The surface this nanobody covers is a helical face next to a beta strand, where hydrophobic side chains lie among charged ones. It belongs to a DUF3887 domain-containing protein from Gammaproteobacteria. The structures and binding effects we will look at are model predictions, and experiments might show something different.

The target sequence: MNGNNDHRADYFGCYGQTTEDALGQLLWVVEQALMAHESGDYQALRAVITDSLAGKITPAGFQRAHETLAPELGRQVSKRLLGALNRGGNPRLLFVARYEGAQDDILISVTFSNHTYPPLIDELWIE

The starting nanobody: EVQLVESGGGLVQPGGSLRLSCAASGFTISSYTMSWVRQAPGKGLEWIGRINSDGSTNYNPSLKSLVTISRDNSKNTLYLQMNSLRAEDTATYYCARFNLRYQMGDDDTFDYWGQGTTVTVSS

Backbone model:
Amino acid sequence: MNGNNDHRADYFGCYGQTTEDALGQLLWVVEQALMAHESGDYQALRAVITDSLAGKITPAGFQRAHETLAPELGRQVSKRLLGALNRGGNPRLLFVARYEGAQDDILISVTFSNHTYPPLIDELWIE
Amino acid sequence: EVQLVESGGGLVQPGGSLRLSCAASGFTISSYTMSWVRQAPGKGLEWIGRINSDGSTNYNPSLKSLVTISRDNSKNTLYLQMNSLRAEDTATYYCARFNLRYQMGDDDTFDYWGQGTTVTVSS
């Protein structure tokens, strides 16, 4: 039997060959990261991010961001996938979200490593 | 150049009131969400509240009965009114301009901060 991941069709890597397949494996990770930030739960966040991203975060810095950003945004009302991008060979998912505390639509961008299993976030933006 | 300058801090007795000012230059405050944040000695940042571009306000629920945020657009100045002050309200008070461009790993998403003004509540 040929080895796992002998050939990859696109930048989703081991998560699948289509956006639909990849989303089935990636959405839980996105939701856990967002919920962890909203609740200030560093351990829940750490479980779904790469070591590289974790190296950019201290627990104190994470708590500070949570204490200032979460009140500014309030609760997430909705989130909808806009699409996926190839970013240096890694998948980057784009969502439009609505928050209680924001008048504008909010872009959420999540970049995954295409080499980790389970999926891990390498970069996340809210803007 | 964007600048935010807080003033009005000082020593106040418990139960007293104080109004802090934040003079803005280099931008129009009514075009942005403007927030007040404080830091007690040895503690982390505590969000107090904000005034949105449309003039609506939102407050930290634990402080809502004690504070009022307002602005005077003609003076480009943000205000924080504080009442019934207690010793635990001793802190440095900052105004900050909210600009949502947050990367996970950042400490916050305020692009400009004032230098802060210190309020000491002491008998």

Numbering runs sequentially along each chain, without an antibody scheme. At the start, the binder's CDR3 loop lies against the strand, with Y102 and M104 making backbone hydrogen bonds to target I126 and L124. Over on the helical face, binder S35, W47, R50, F98 and F110 gather around target E72. Each step makes a replacement in the current lead, the best design so far.

## Step 1: N58R

We begin in CDR2 with N to R at position 58, and predicted binding is stronger. The asparagine has no lasting contact with the target. Arginine hydrogen bonds to the backbone of target P71 and E72 and rests against target G101. Its length probably matters here, bringing hydrogen bond donors within reach of the carbonyls near the end of the helix. R58 is carried forward.

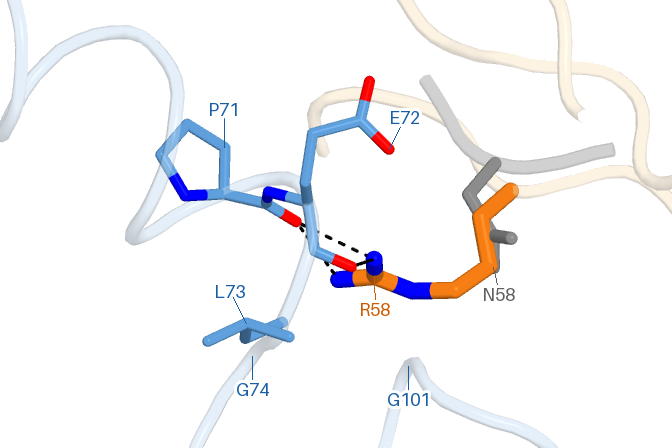
N58R beside target P71, E72 and G101, with the old side chain in gray, the new one in orange and target residues in blue. These views use one predicted model apiece and draw its polar contacts as dashes; the text goes by what most predictions agree on, which may be fewer bonds.

## Step 2: D106W

With D to W at position 106, in CDR3, computed binding goes down sharply. The aspartate only grazes target G61 and A65, yet with tryptophan the binder cannot be placed reliably. There may be too little room for a large ring, although we have no trustworthy new contacts to confirm that. The current lead is unchanged.

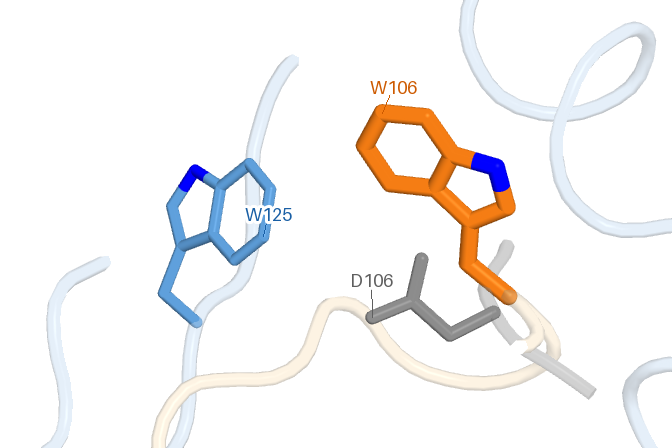
D106W in the binder, shown with target W125.

## Step 3: F110G

After F to G at position 110, also in CDR3, the design is predicted to bind far more weakly. Phenylalanine lies against target T68 and E72, while the glycine variant has no dependable bound arrangement. Removing the side chain presumably uncovers this part of the helix and may also loosen the loop. F110 stays.

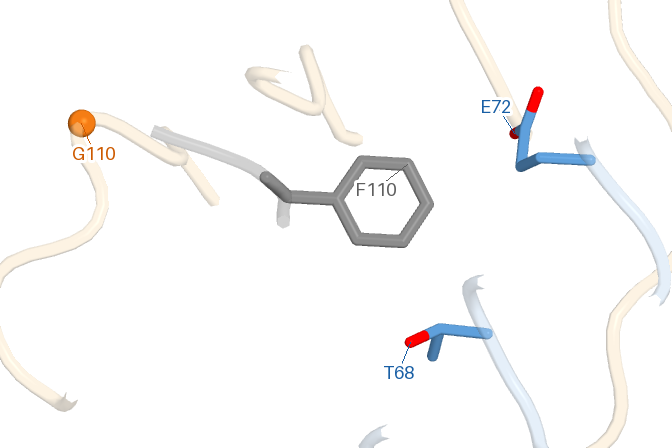
F110G laid onto the earlier design's pose, with target T68 and E72.

## Step 4: F98H

Next is F to H at position 98, at the base of CDR3, and predicted binding is much weaker. Either ring sits against target E72, but with histidine, binder S35 and W47 lose their hydrogen bonds to that glutamate. New contacts elsewhere, including binder W47 against target T68, do not compensate. The smaller, more polar ring seems to unsettle the network around E72, and the current lead keeps F98.

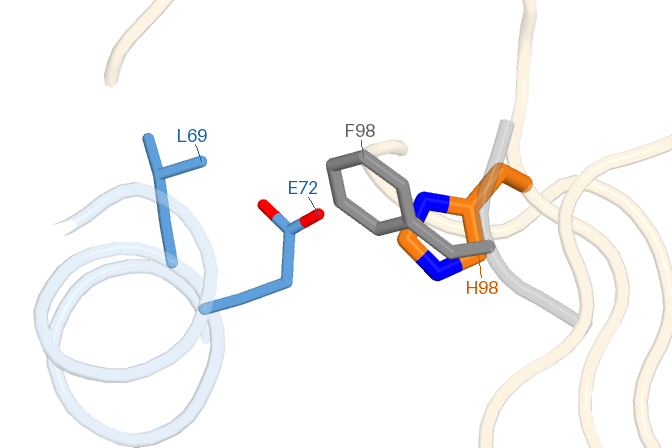
F98H next to target L69 and E72.

## Step 5: F98P

F to P at position 98 gives a design predicted to bind far worse. Proline hardly reaches target E72. Binder W47 loses its hydrogen bond there, and binder L100 comes away from target I106 and I126, although binder R101 and Q103 gain contacts. Together with histidine, this suggests that the phenyl ring holds neighboring side chains in position. The replacement is dropped.

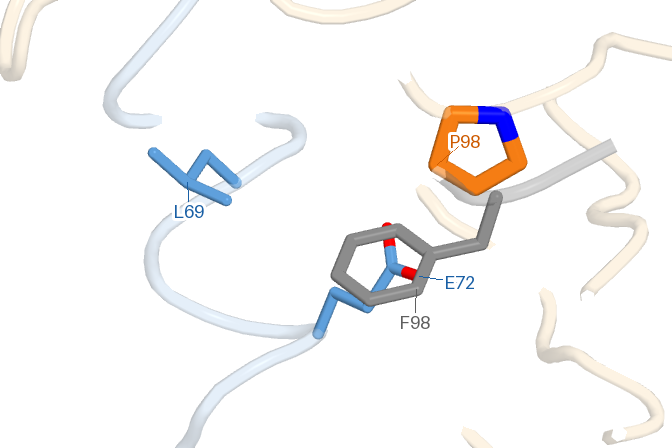
F98P, with target L69 and E72 drawn.

## Step 6: L100V

Computed binding goes down steeply with L to V at position 100. In the current lead, this CDR3 leucine nestles against target I106, I126 and E127. With valine, no convincing complex emerges. Valine is still hydrophobic, but it is shorter and branches closer to the backbone, so it may fit this patch poorly. Leucine is retained.

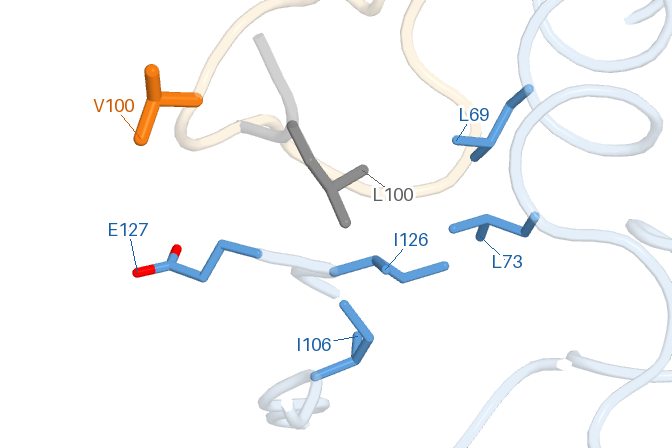
L100V superimposed on the earlier design's pose, near target I106, I126 and E127.

## Step 7: L100I

For L to I at position 100, predicted binding is far weaker. Isoleucine matches leucine in size, yet the binder's placement becomes uncertain, and we cannot tell whether it still meets target I106 and I126. Isoleucine and valine both branch at the beta carbon, so shape or backbone preference is a likelier explanation than volume alone. L100 stays in the current lead.

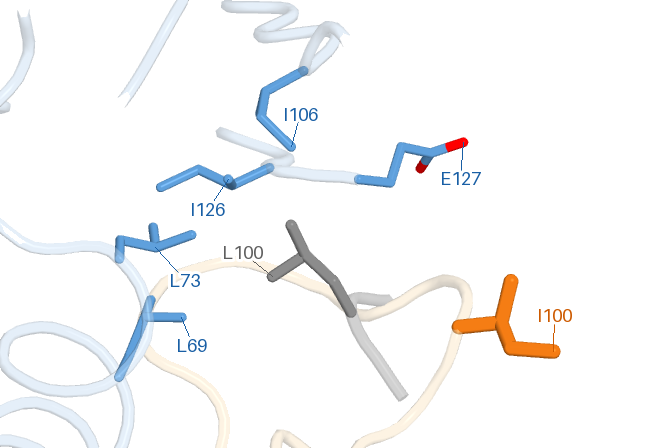
L100I laid onto the earlier design's pose, among target L69, L73, I106 and I126.

## Step 8: R58H

Back in CDR2, R to H at position 58 makes computed binding go down a long way. Arginine's hydrogen bonds to the backbone of target P71 and E72 disappear, along with its contact with target G101. Binder T109 now meets target L69, but histidine itself finds no stable partner. Like asparagine, it appears too short to span the gap, and R58 remains.

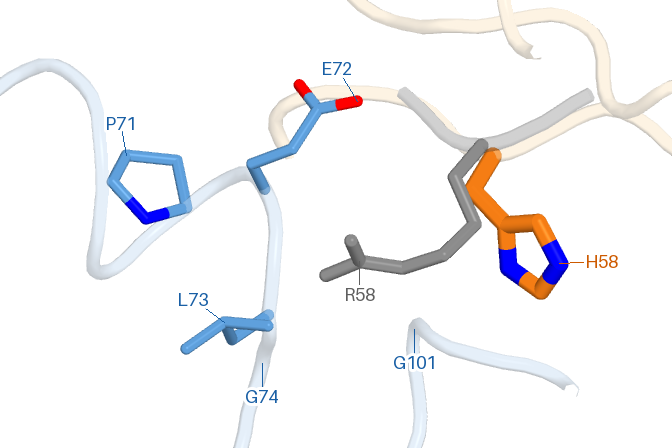
R58H beside target P71, E72 and G101.

## Step 9: Y102I

With Y to I at position 102, in CDR3, the design is predicted to bind more tightly. Tyrosine hydrogen bonds to target H37 and lies against H37, A65, L69 and I126. Isoleucine keeps only the packing with L69 and I126 and the backbone bond to I126.

The surroundings shift too. Binder L45, F98 and R101 gain packing with target E67, L69 and E127, respectively, while binder R50 leaves target G101 and binder L100 leaves target I106. A compact hydrophobic side chain may let the binder settle better against the helix, outweighing the lost contacts. This variant becomes the current lead.

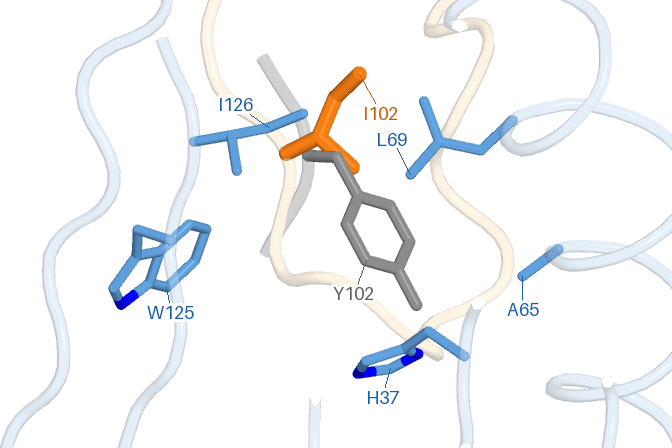
Y102I among target H37, A65, L69 and I126.

## Step 10: Q103W

One residue along, Q to W at position 103 leaves predicted binding much weaker. The binder's glutamine lies against target L53 and W125. Those neighbors might seem to welcome an aromatic ring, but the variant has no reliable position on the target. A rigid, bulky indole may not fit where a flexible side chain does. The glutamine is kept.

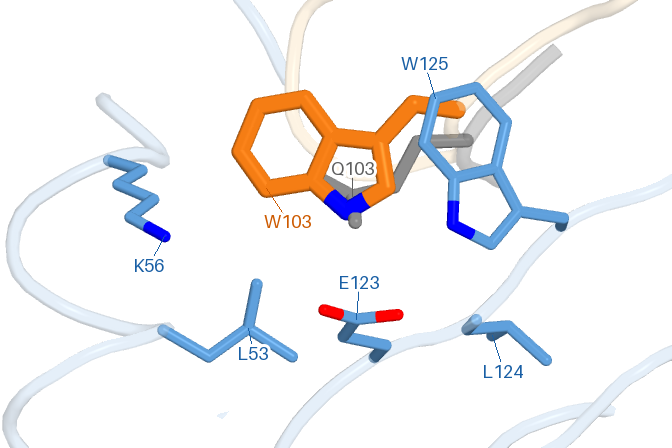
Binder Q103W with target L53, E123 and W125.

## Step 11: M104Y

The variant with M to Y at position 104 is predicted to bind far worse. In the current lead, this CDR3 methionine tucks among target L34, H37, L69, L124 and I126, and its backbone pairs with L124. The tyrosine complex is too uncertain to interpret. This mostly hydrophobic pocket plausibly suits a bendable chain better than a stiff ring with a polar tip, and M104 stays.

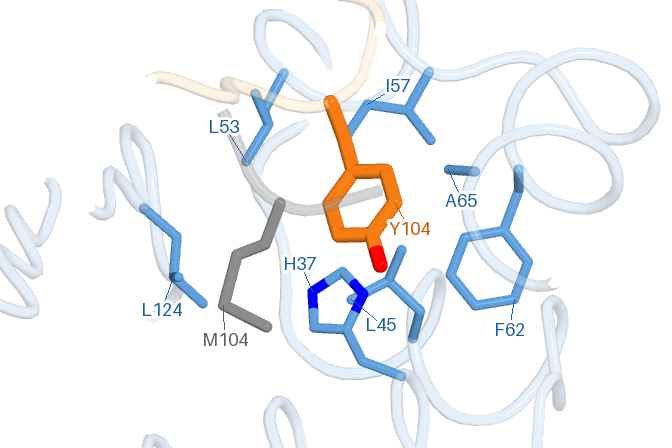
M104Y placed on the earlier design's pose, with target H37, L45, I57 and L124.

## Step 12: R50N

R to N at position 50, in CDR2, leaves computed binding about the same. Arginine makes a salt bridge with target E72 and a hydrogen bond to its backbone. Asparagine gives up the charge but still hydrogen bonds to E72, so a neutral polar partner appears to be enough here. With no clear gain, the current lead keeps R50.

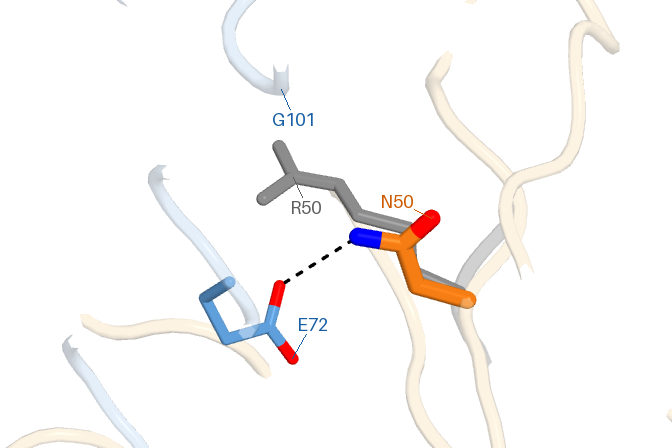
R50N near target E72 and G101.

## Step 13: D106S

Now take D to S at position 106: computed binding goes up. Both residues only brush target K56, I57, G61 and A65, so the contacts do not explain the gain. Given the tryptophan result, one possibility is that a small, neutral side chain is easiest to accommodate at this margin. S106 joins R58 and I102 in the current lead.

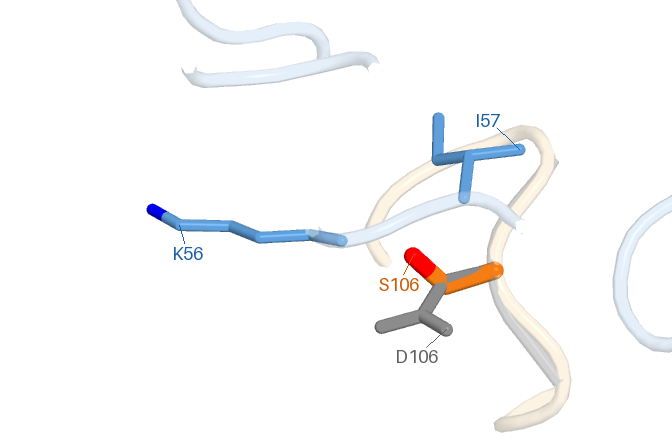
D106S alongside target K56 and I57.

## Step 14: F110Y

Predicted binding is essentially unchanged by F to Y at position 110. Tyrosine preserves the packing against target T68 and E72 and adds a hydrogen bond to E72, while binder L45 gains contact with T68. That glutamate already has polar partners, so another may only repay the cost of taking the hydroxyl out of water. Set beside glycine, this suggests that the ring is what counts. F110 is retained.

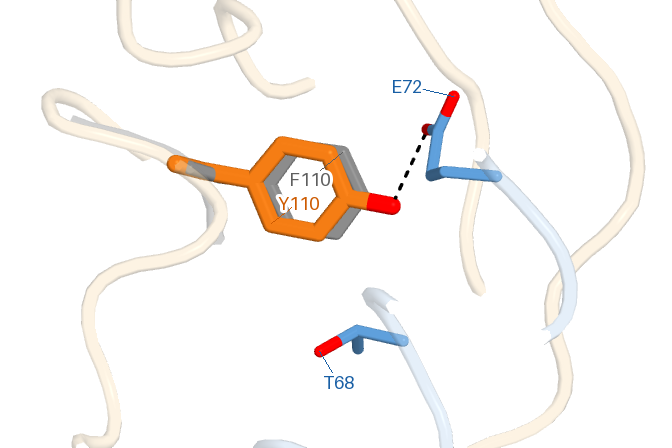
F110Y against target T68 and E72.

## Step 15: G105Y

With G to Y at position 105, in CDR3, the design is predicted to bind much more weakly. Glycine just skims the target around H37, I57 and F62. Tyrosine hydrogen bonds to the backbone of target A33 and presses against target A33, H37, L45, I57, F62 and L124. Meanwhile, binder Q103 loses target L53, and binder M104 loses target I126. The ring may win its contacts by displacing the rest of the loop. G105 stays.

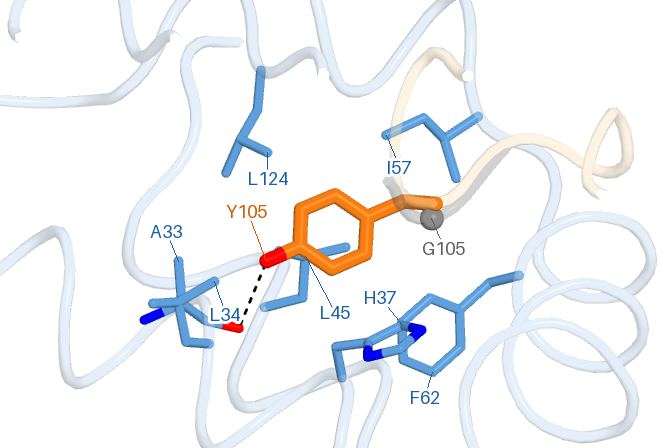
G105Y surrounded by target A33, H37, L45, I57, F62 and L124.

## The resulting design

The best design in the series carries N58R, Y102I and D106S. It is predicted to bind far better than the start, and its interface is modelled with confidence.

Its sequence: EVQLVESGGGLVQPGGSLRLSCAASGFTISSYTMSWVRQAPGKGLEWIGRINSDGSTRYNPSLKSLVTISRDNSKNTLYLQMNSLRAEDTATYYCARFNLRIQMGSDDTFDYWGQGTTVTVSS

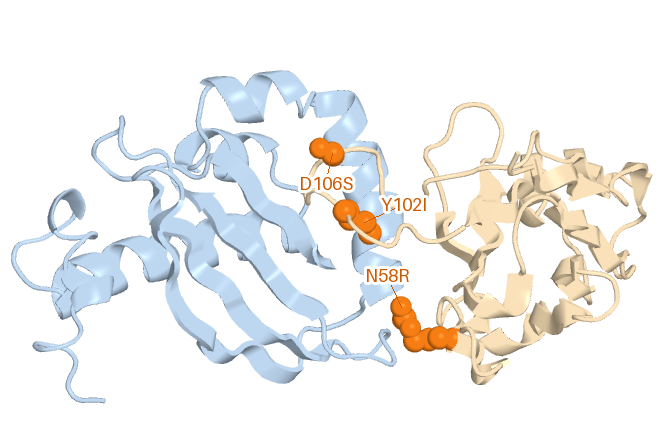
The whole final complex, with the target in pale blue, the binder in pale orange and side chains that differ from the start as orange spheres.

So what does this target want from a binder? Along the strand, the predictions favor a CDR3 that pairs its backbone with target L124 and I126, with a compact hydrophobic residue at binder position 102 and a flexible one at 104. Beside them, binder Q103 lies against target W125, and binder R101 and D107 form salt bridges with target E127 and R64, though no step tests those bridges.

Around target E72, the predictions favor phenylalanine at binder position 98, an aromatic ring at 110, and hydrogen bonds from binder S35, W47 and position 50, where a charge appears optional. At binder position 58, they favor arginine's long reach to the target backbone. Leucine is preferred at binder position 100, even though it has no steady contact in the final model, along with glycine at 105 and serine at 106.

The predictions argue against large rings at binder positions 103 through 106, beta branching at 100, histidine or proline at 98, and stripping the ring from 110. They favor side chains that fit while leaving their neighbors well placed, since extra contacts alone do not ensure stronger predicted binding.